# Reshaping a nanobody against an Erysipelotrichales hydrolase

The target is a hydrolase from Erysipelotrichales, or possibly one domain of it, and the binder is a 126-residue nanobody.

Target sequence: MVKQMHELKYEGHTFVLFHYPIAEWNGFYHGAIHLHGHQHNHAVVNYRNRDNGLLRYDVGVDANAMAPVSIQEIIAFFE

Starting nanobody: QVQLVESGGGLVQAGGSLRLSCAASGNSFRIAVWGWYRQTPGSQRELVATIFTFRDVDAGNTNYVDSVKGRFTISGDNAKNTVYLQMSSLKPEDTAVYYCNLEALPLFESDFYEYWGQGTQVTVSS

A model of the two together, with the target as the first chain:
């Protein structure tokens, strides 16, 4: 399991990685995108979060049509 | 079964350099956080450096403990599933067992897993 929060800056976006979904993260109000796994969510959860303005994304294959998602796909998802 | 194999440790004079390598086998990863930790007898493992990577992106954010900034460089080679620690200007206080750590999402999984290497001894003599 990921024990620490990790930040990645890429192409003008900030990503915050943690194994579990969390309610708020560093840069939450400034457009930072939270990436997590573990929950085995169906894809609807990512769409629901986006519809609610919540920049939280389940990167596991269960939430992404059983395929690995790319960082570019995640960026496009929230545009 | 993922295995991490460290190499590159050894004995070196103060002021010298070593390059540690850690290669992962048994899987491929979409998202990975590689880390180097070090430990002396009687102490807890100390984080030395991390690198956060996506498999299809050459960019990686790095972080270092203050005591090694400017002396150590962590880098990755996604094609080889390998992380490196270039250690320069080594001091006797850098003497420790260095452990590779990987916290990663395998390509076709929904869970992050943690892996540890066996450790490699670095000894810096005066």
């Amino acid at each position: 399991m990921v024990k620490q929060m990790h930040e990645l800056k890429y192409e003008g976006h900030t990503f915050v990685l943690f194994h579990y979904p969390i309610a708020e993260w560093n840069g939450f109000y400034h457009g930072a995108i939270h990436l997590h796994g573990h929950q085995h969510n169906h894809a609807v959860v990512n769409y629901r979060n986006r519809d609610n303005g919540l920049l939280r994304y389940d990167v596991g294959v269960d939430a992404n049509a059983m395929a690995p998602v790319s960082i570019q796909e995640i960026i496009a998802f929230f545009e | 079964q993922v295995q991490l194999v460290e190499s590159g440790g050894g004995l070196v004079q103060a002021g010298g350099s070593l390059r540690l390598s850690c290669a992962a086998s048994g899987n491929s990863f979409r998202i990975a956080v590689w880390g180097w930790y070090r430990q002396t007898p009687g102490s807890q493992r100390e984080l030395v450096a991390t690198i956060f990577t996506f498999r299809d992106v050459d960019a990686g954010n790095t972080n270092y403990v203050d005591s090694v900034k400017g002396r150590f460089t962590i880098s990755g080679d996604n094609a080889k599933n390998t992380v490196y620690l270039q250690m320069s200007s080594l001091k006797p206080e850098d003497t420790a067992v260095y452990y590779c750590n990987l916290e990663a999402l395998p390509l076709f999984e929904s869970d992050f897993y943690e892996y540890w290497g066996q450790g490699t001894q670095v000894t810096v003599s005066s």

The target's site includes strand residues H6 to Y10, L17 and L35, loop histidines H19, H38 and H40, and much of the stretch from V59 to I74. Numbering runs sequentially along each chain and follows no antibody scheme.

All structures and binding outcomes here are computed, not measured. Each candidate changes the running best and is compared with it.

## The CDR3 loop

The first candidate is F112Y, in CDR3. The starting nanobody cannot be placed reliably on the target, so its residues have no dependable contacts. F112Y makes predicted binding weaker. The placement remains uncertain, leaving the cost of the added hydroxyl unexplained.

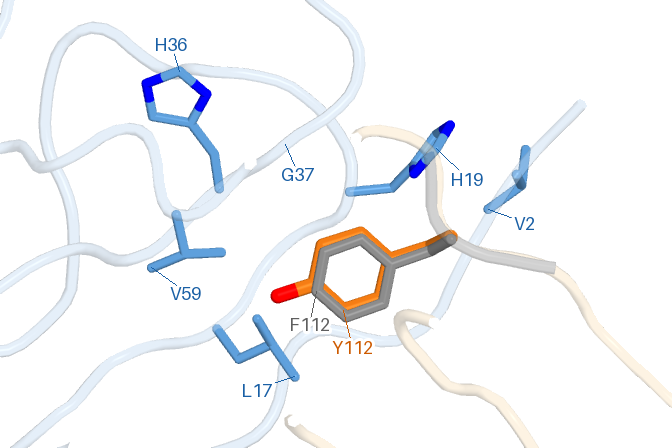
F112Y is shown near target L17, H19 and V59, with the old side chain gray, the new one orange and target residues blue. Here and below, any dashes link polar atoms that lie close in one sampled model; the description keeps to bonds found in a majority of the models.

L105T+L107F replaces two CDR3 leucines, one with a small polar residue and one with an aromatic ring. With both in place, predicted binding falls. No trustworthy pose emerges, and the two effects cannot be separated.

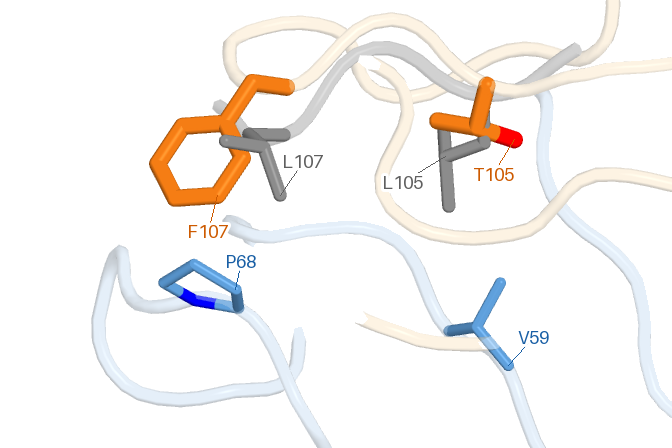
L105T+L107F is shown with target V59 and P68.

L105Y puts a large ring at the first of those positions. If this change is made, binding is likely to be poorer. The complex is again too uncertain to say why, and the starting nanobody remains the running best.

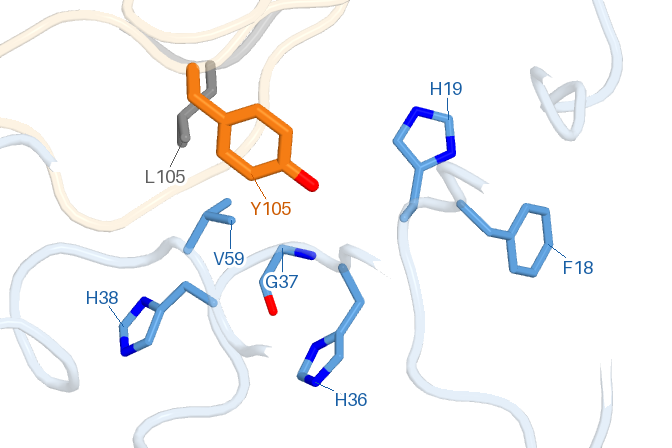
L105Y is shown with target H19, H36, H38 and V59.

Y113L trades a CDR3 tyrosine for a smaller aliphatic residue. The computed verdict is an improved binder, and it becomes the running best. The nanobody now has a defined pose, yet L113 makes no lasting contact with the target. The benefit may be indirect, perhaps through the shape of the loop.

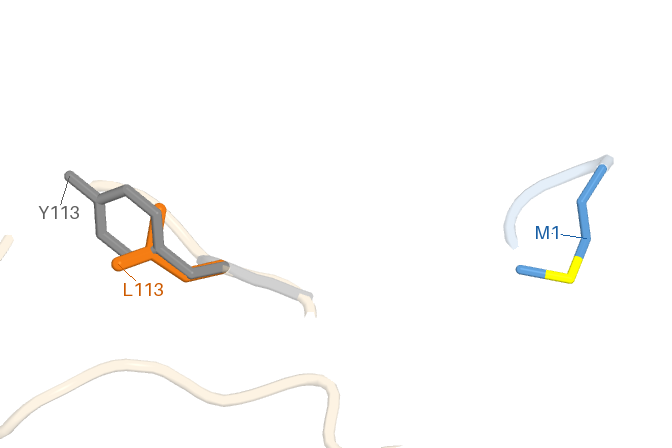
Y113L is shown with target M1.

## Around the target's histidine loop

S110N+D111G changes two CDR3 neighbors. S110 pairs its backbone with that of target H38, lies against H40 and G60, and hydrogen bonds to the backbone of V61 and D62. D111 hydrogen bonds to target H38 and H40.

For predicted binding, the pair is about neutral, and it is not kept. N110 retains the serine's contacts and adds hydrogen bonds to target H40 and D62, while G111 only grazes H38. Gains at one position may offset losses at the other.

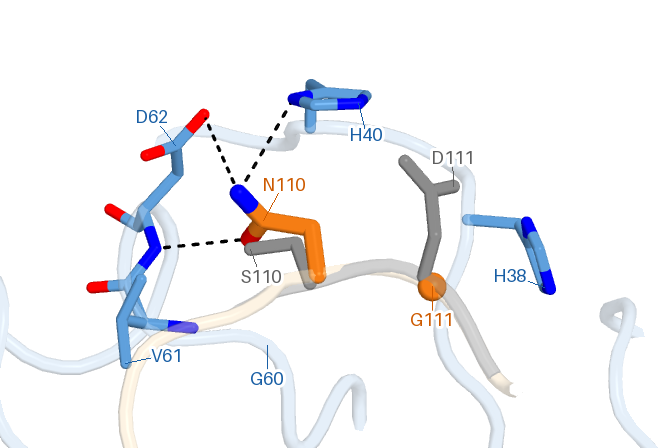
S110N+D111G is shown with target H38, H40, G60, V61 and D62.

D111F+F112L replaces the same aspartate and its neighbor F112, whose ring rests against target L17, H19, G37 and V59. The pair weakens predicted binding, and the pose becomes unreliable. Either change could be responsible: phenylalanine cannot supply the aspartate's hydrogen bonds, and leucine offers less surface than the ring it replaces.

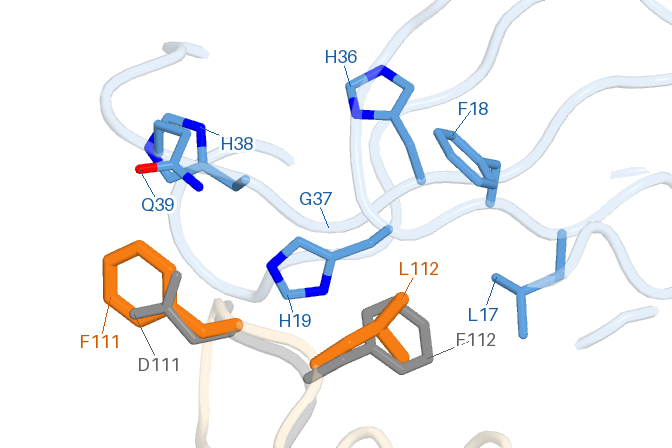
D111F+F112L is shown with target L17, H19, G37 and H38.

## CDR1, CDR2 and the neighboring CDR3 contacts

I31L+F52Y alters I31 in CDR1, which touches target V59, and F52 in CDR2, which lies across target H6, E7, L8 and L17. The pair makes predicted binding much weaker, with no dependable placement. Both substitutions are conservative, so a snug fit may leave little room for shifted branching or an extra hydroxyl.

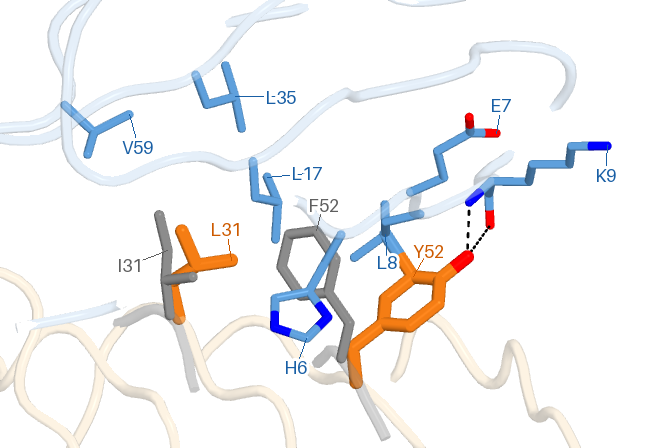
I31L+F52Y is shown with target H6, E7, L8, L17 and V59.

F52Q+S110V changes that CDR2 ring and the CDR3 serine bonded to the backbone of target V61 and D62. With these in place, predicted binding falls sharply and the model no longer settles on a pose. Glutamine gives up aromatic packing and valine has no hydroxyl to bond with, so either could do harm.

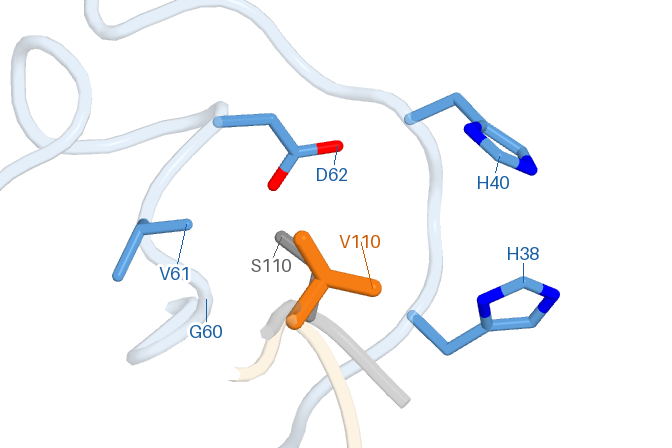
S110V is shown with target H38, H40, G60, V61 and D62.

R30S shortens a CDR1 arginine that leans on target P68 and hydrogen bonds to the backbone of V69. If this change is made, binding is likely to be better, and it joins the running best. S30 only brushes P68, so new contacts do not explain the gain. The long, flexible arginine may have cost more to accommodate than its bond returned.

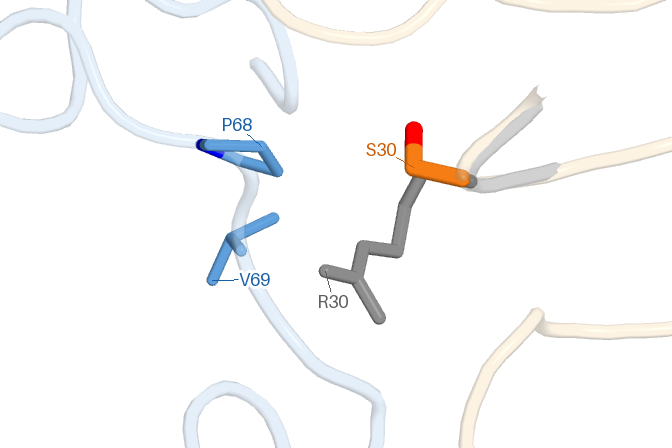
R30S is shown with target P68 and V69.

V57R replaces a CDR2 valine that touches target Y10 and I71. The computed verdict is an impaired binder. R57 hydrogen bonds to target Y10 and reaches Q72, but leaves I71. The binder also loses the F54 contact with target L35, the D56 bond to the I71 backbone and the D111 bond to H40. These losses seem to outweigh the arginine's bond and new CDR3 contacts with target H19 and H36.

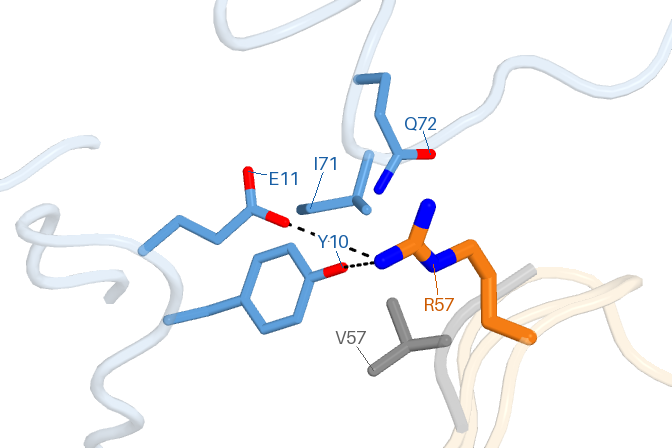
V57R is shown with target Y10, I71 and Q72.

## Along the target's V59 to I74 stretch

F108Y+S110N changes the CDR3 phenylalanine resting on target P68 and the serine beside target H40, G60, V61 and D62. For predicted binding, the pair is beneficial, and both are carried forward.

Y108 covers target A67 as well as P68. N110 again adds hydrogen bonds to target H40 and D62, while binder D111 releases H40 and touches H19. An amide can both donate and accept hydrogen bonds, which plausibly suits a spot between histidine and aspartate, though neither change is tested alone.

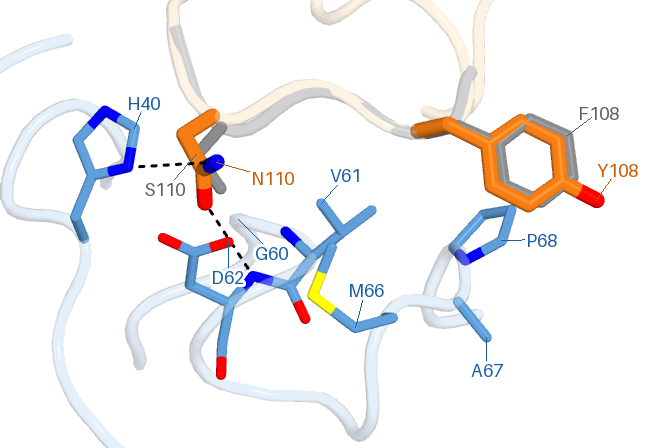
F108Y+S110N is shown with target H40, D62, A67 and P68.

D56Y+E103V+L105I spans two loops. In CDR2, D56 touches target S70 and hydrogen bonds to the I71 backbone. In CDR3, E103 hydrogen bonds to target H6 and L105 touches V59. The combination greatly weakens predicted binding and leaves the pose in doubt. Removing two hydrogen-bonding carboxylates is a plausible cause, but the reshaped side chain at 105 may contribute.

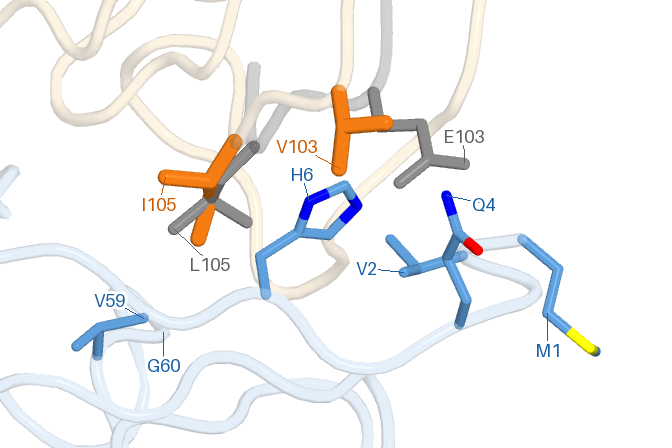
E103V+L105I is shown with target Q4, H6 and V59.

T53R+F54Y+D111G involves two CDR2 positions and one in CDR3. T53 has no regular target partner, F54 sits against target L8, L35 and I71, and D111 touches target H19 and bonds to H38. The trio makes predicted binding stronger and enters the running best.

R53 still has no lasting contact, and G111 scarcely meets target H38. Y54 lies along target V69, S70 and I71, hydrogen bonding to the V69 backbone, while binder D56 loses its contacts. Binder E103 now touches target H19, and F112 gains contact with H38, including a backbone hydrogen bond. Glycine may let CDR3 settle more closely, but no single change can take the credit.

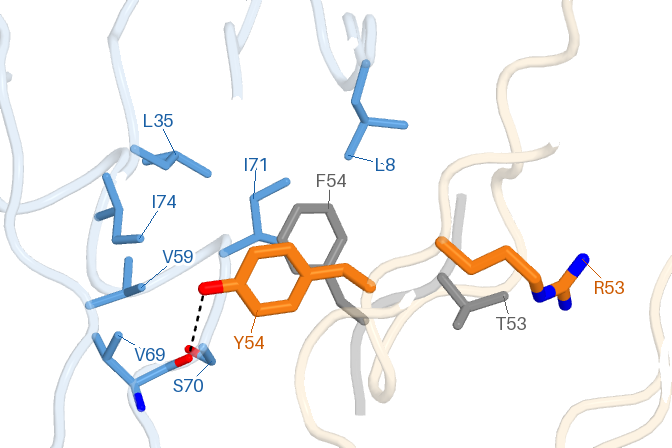
T53R+F54Y is shown with target L8, L35, V69, S70 and I71.

Y54F+L113E removes the CDR2 hydroxyl from beside the backbone of target V69 and puts a charge at a CDR3 position with no steady partner. With the pair in place, predicted binding rises, and both changes are kept.

F54 nestles among target L8, L35, S70, I71 and I74, and binder D56 regains S70 and its bond to the I71 backbone. Binder E114 loses touch with target M1, and E113 makes no lasting contact. This largely hydrophobic patch may suit a plain ring better, although an indirect benefit from E113 cannot be excluded.

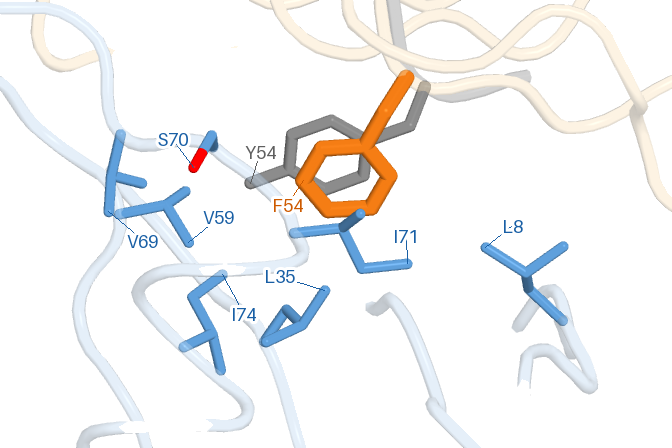
Y54F is shown with target L8, L35, S70, I71 and I74.

## The surface around target V59

L105F+Y108W+N110D changes three CDR3 residues: the leucine on target V59, the tyrosine over A67 and P68, and the asparagine bonded to H40 and D62. If these changes are made, binding is likely to be far poorer. No reliable pose survives. The larger rings may crowd the interface, and D110 would bring a negative charge close to target D62.

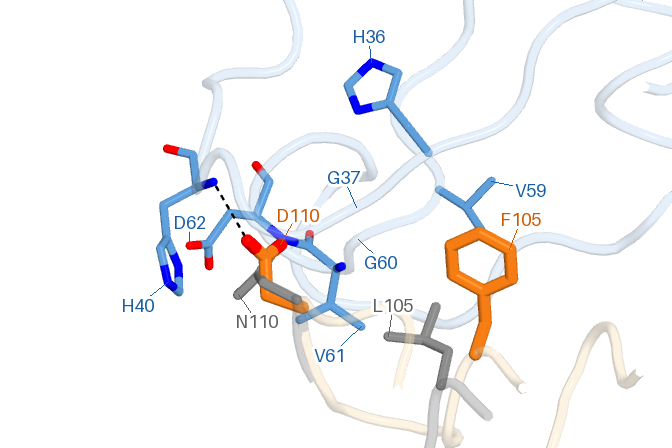
L105F+N110D is shown with target H40, V59, G60 and D62.

F112S removes the CDR3 ring that contacts target L17, H19, G37 and V59, at a position whose backbone bonds to H38. The computed verdict is a severely impaired binder. S112 has no stable contact and the pose shifts: binder I31 moves from target V59 to L17, and F54 loses L35 and I74. As the only change, it suggests that this ring anchors the whole arrangement.

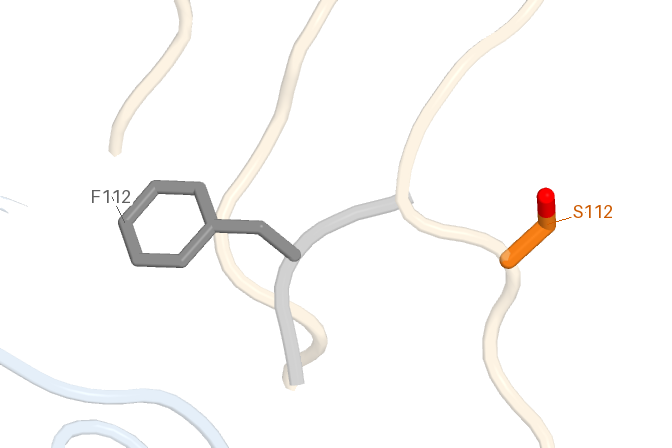
F112S is shown with the old binder laid onto the new pose and no target residue close enough to draw.

I31M replaces the branched CDR1 residue on target V59 with a longer, flexible one. For predicted binding, I31M is detrimental. M31 still touches V59, and binder R45 gains target M1, but F54 loses target S70 and I74. Compact isoleucine may help keep the CDR2 ring seated.

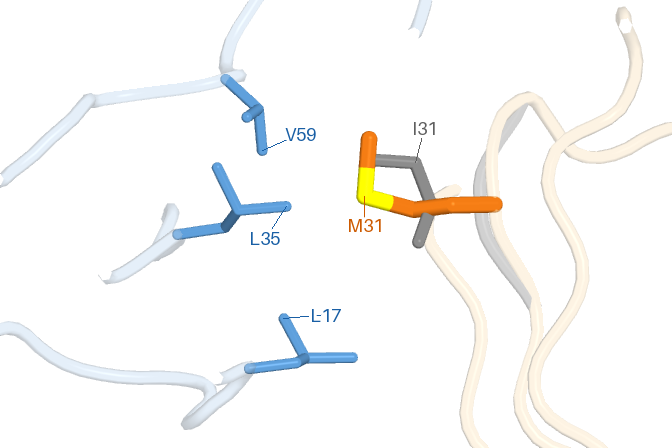
I31M is shown with target L17, L35 and V59.

L105W+L107F enlarges the CDR3 leucines that rest on target V59 and P68. The pair sharply weakens predicted binding, and the nanobody can no longer be placed with confidence. Crowding is a reasonable inference, though the two contributions cannot be told apart.

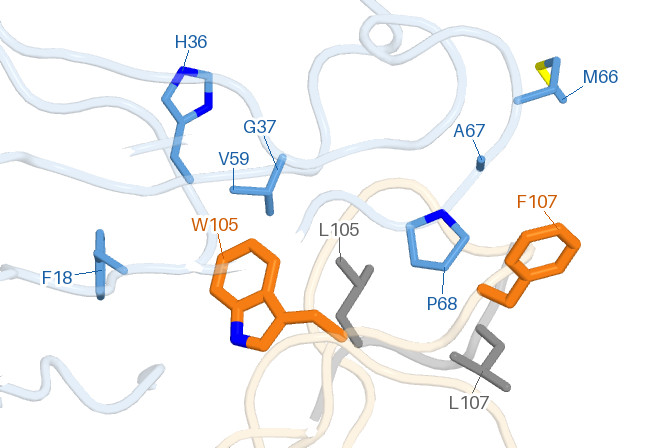
L105W+L107F is shown with target V59, A67 and P68.

I31W+R55V changes the CDR1 isoleucine on target V59 and a CDR2 arginine without a regular partner. The pair makes predicted binding much weaker.

W31 reaches target L35, V59, I71 and I74 and hydrogen bonds to the V69 backbone, while V55 makes no lasting contact. New contacts form with target K3 and Q4, but binder F52 loses target H6 and E7, and F54 loses L8. The tryptophan may intrude on the patch used by F54 and displace CDR2, although R55V could also play a part.

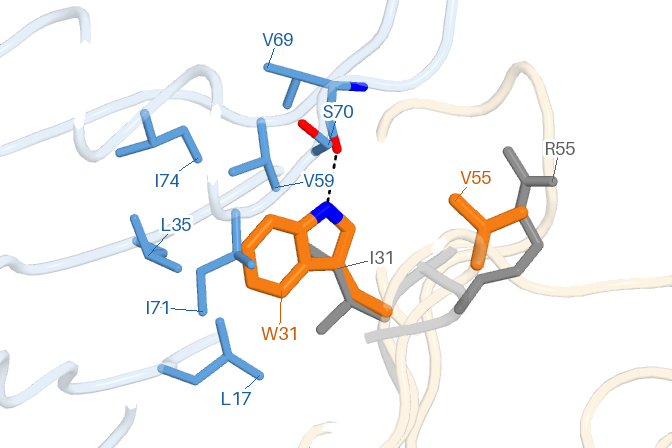
I31W+R55V is shown with target L35, V59, V69, I71 and I74.

## What the target wants from a binder

The best design overall is the candidate produced by Y54F+L113E. Relative to the start, it carries R30S+T53R+F108Y+S110N+D111G+Y113E. It has a confidently modelled interface and far better predicted binding.

Final nanobody: QVQLVESGGGLVQAGGSLRLSCAASGNSFSIAVWGWYRQTPGSQRELVATIFRFRDVDAGNTNYVDSVKGRFTISGDNAKNTVYLQMSSLKPEDTAVYYCNLEALPLYENGFEEYWGQGTQVTVSS

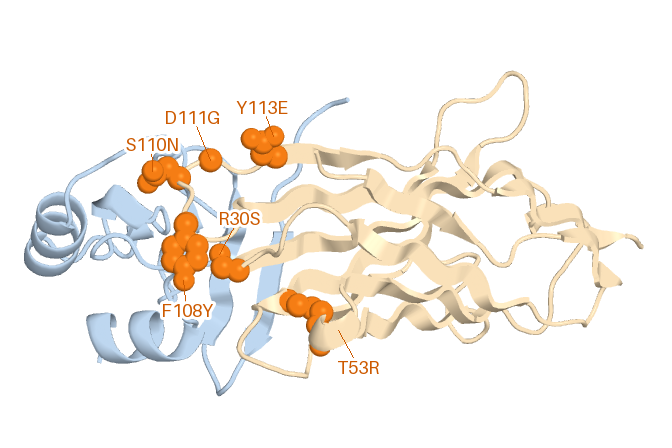
The whole final complex is shown with the target pale blue, the binder pale orange and side chains that differ from the start as orange spheres.

The predictions favor three phenylalanines on the binder: F52 across target H6, E7, L8 and L17, F54 in the patch formed by L8, L35, I71 and I74, and F112 against L17, H19, G37 and V59. The evidence is most direct for F112. Around them, moderately sized aliphatic residues fare best, with I31 and L105 on target V59, V57 on Y10 and L107 on P68. Binder Y108 covers target A67 and P68.

Polar contacts complete the modelled interface. Binder N110 offers a neutral amide to target H40 and D62, E103 bonds to H6 and H19, and D56 bonds to the I71 backbone. The CDR3 backbone adds bonds to target H38 and V61. Small residues are accepted at binder positions 30 and 111, and position 113 can matter without a steady contact.

The predictions argue against replacing F112, lengthening the side chains at 31 or 57, or placing rings at 105. More tentatively, they disfavor polar groups at 52 and hydrophobic or acidic residues at 110. Above all, they favor preserving the fit of the existing hydrophobic contacts, since an added hydrogen bond can come with a poorer interface overall.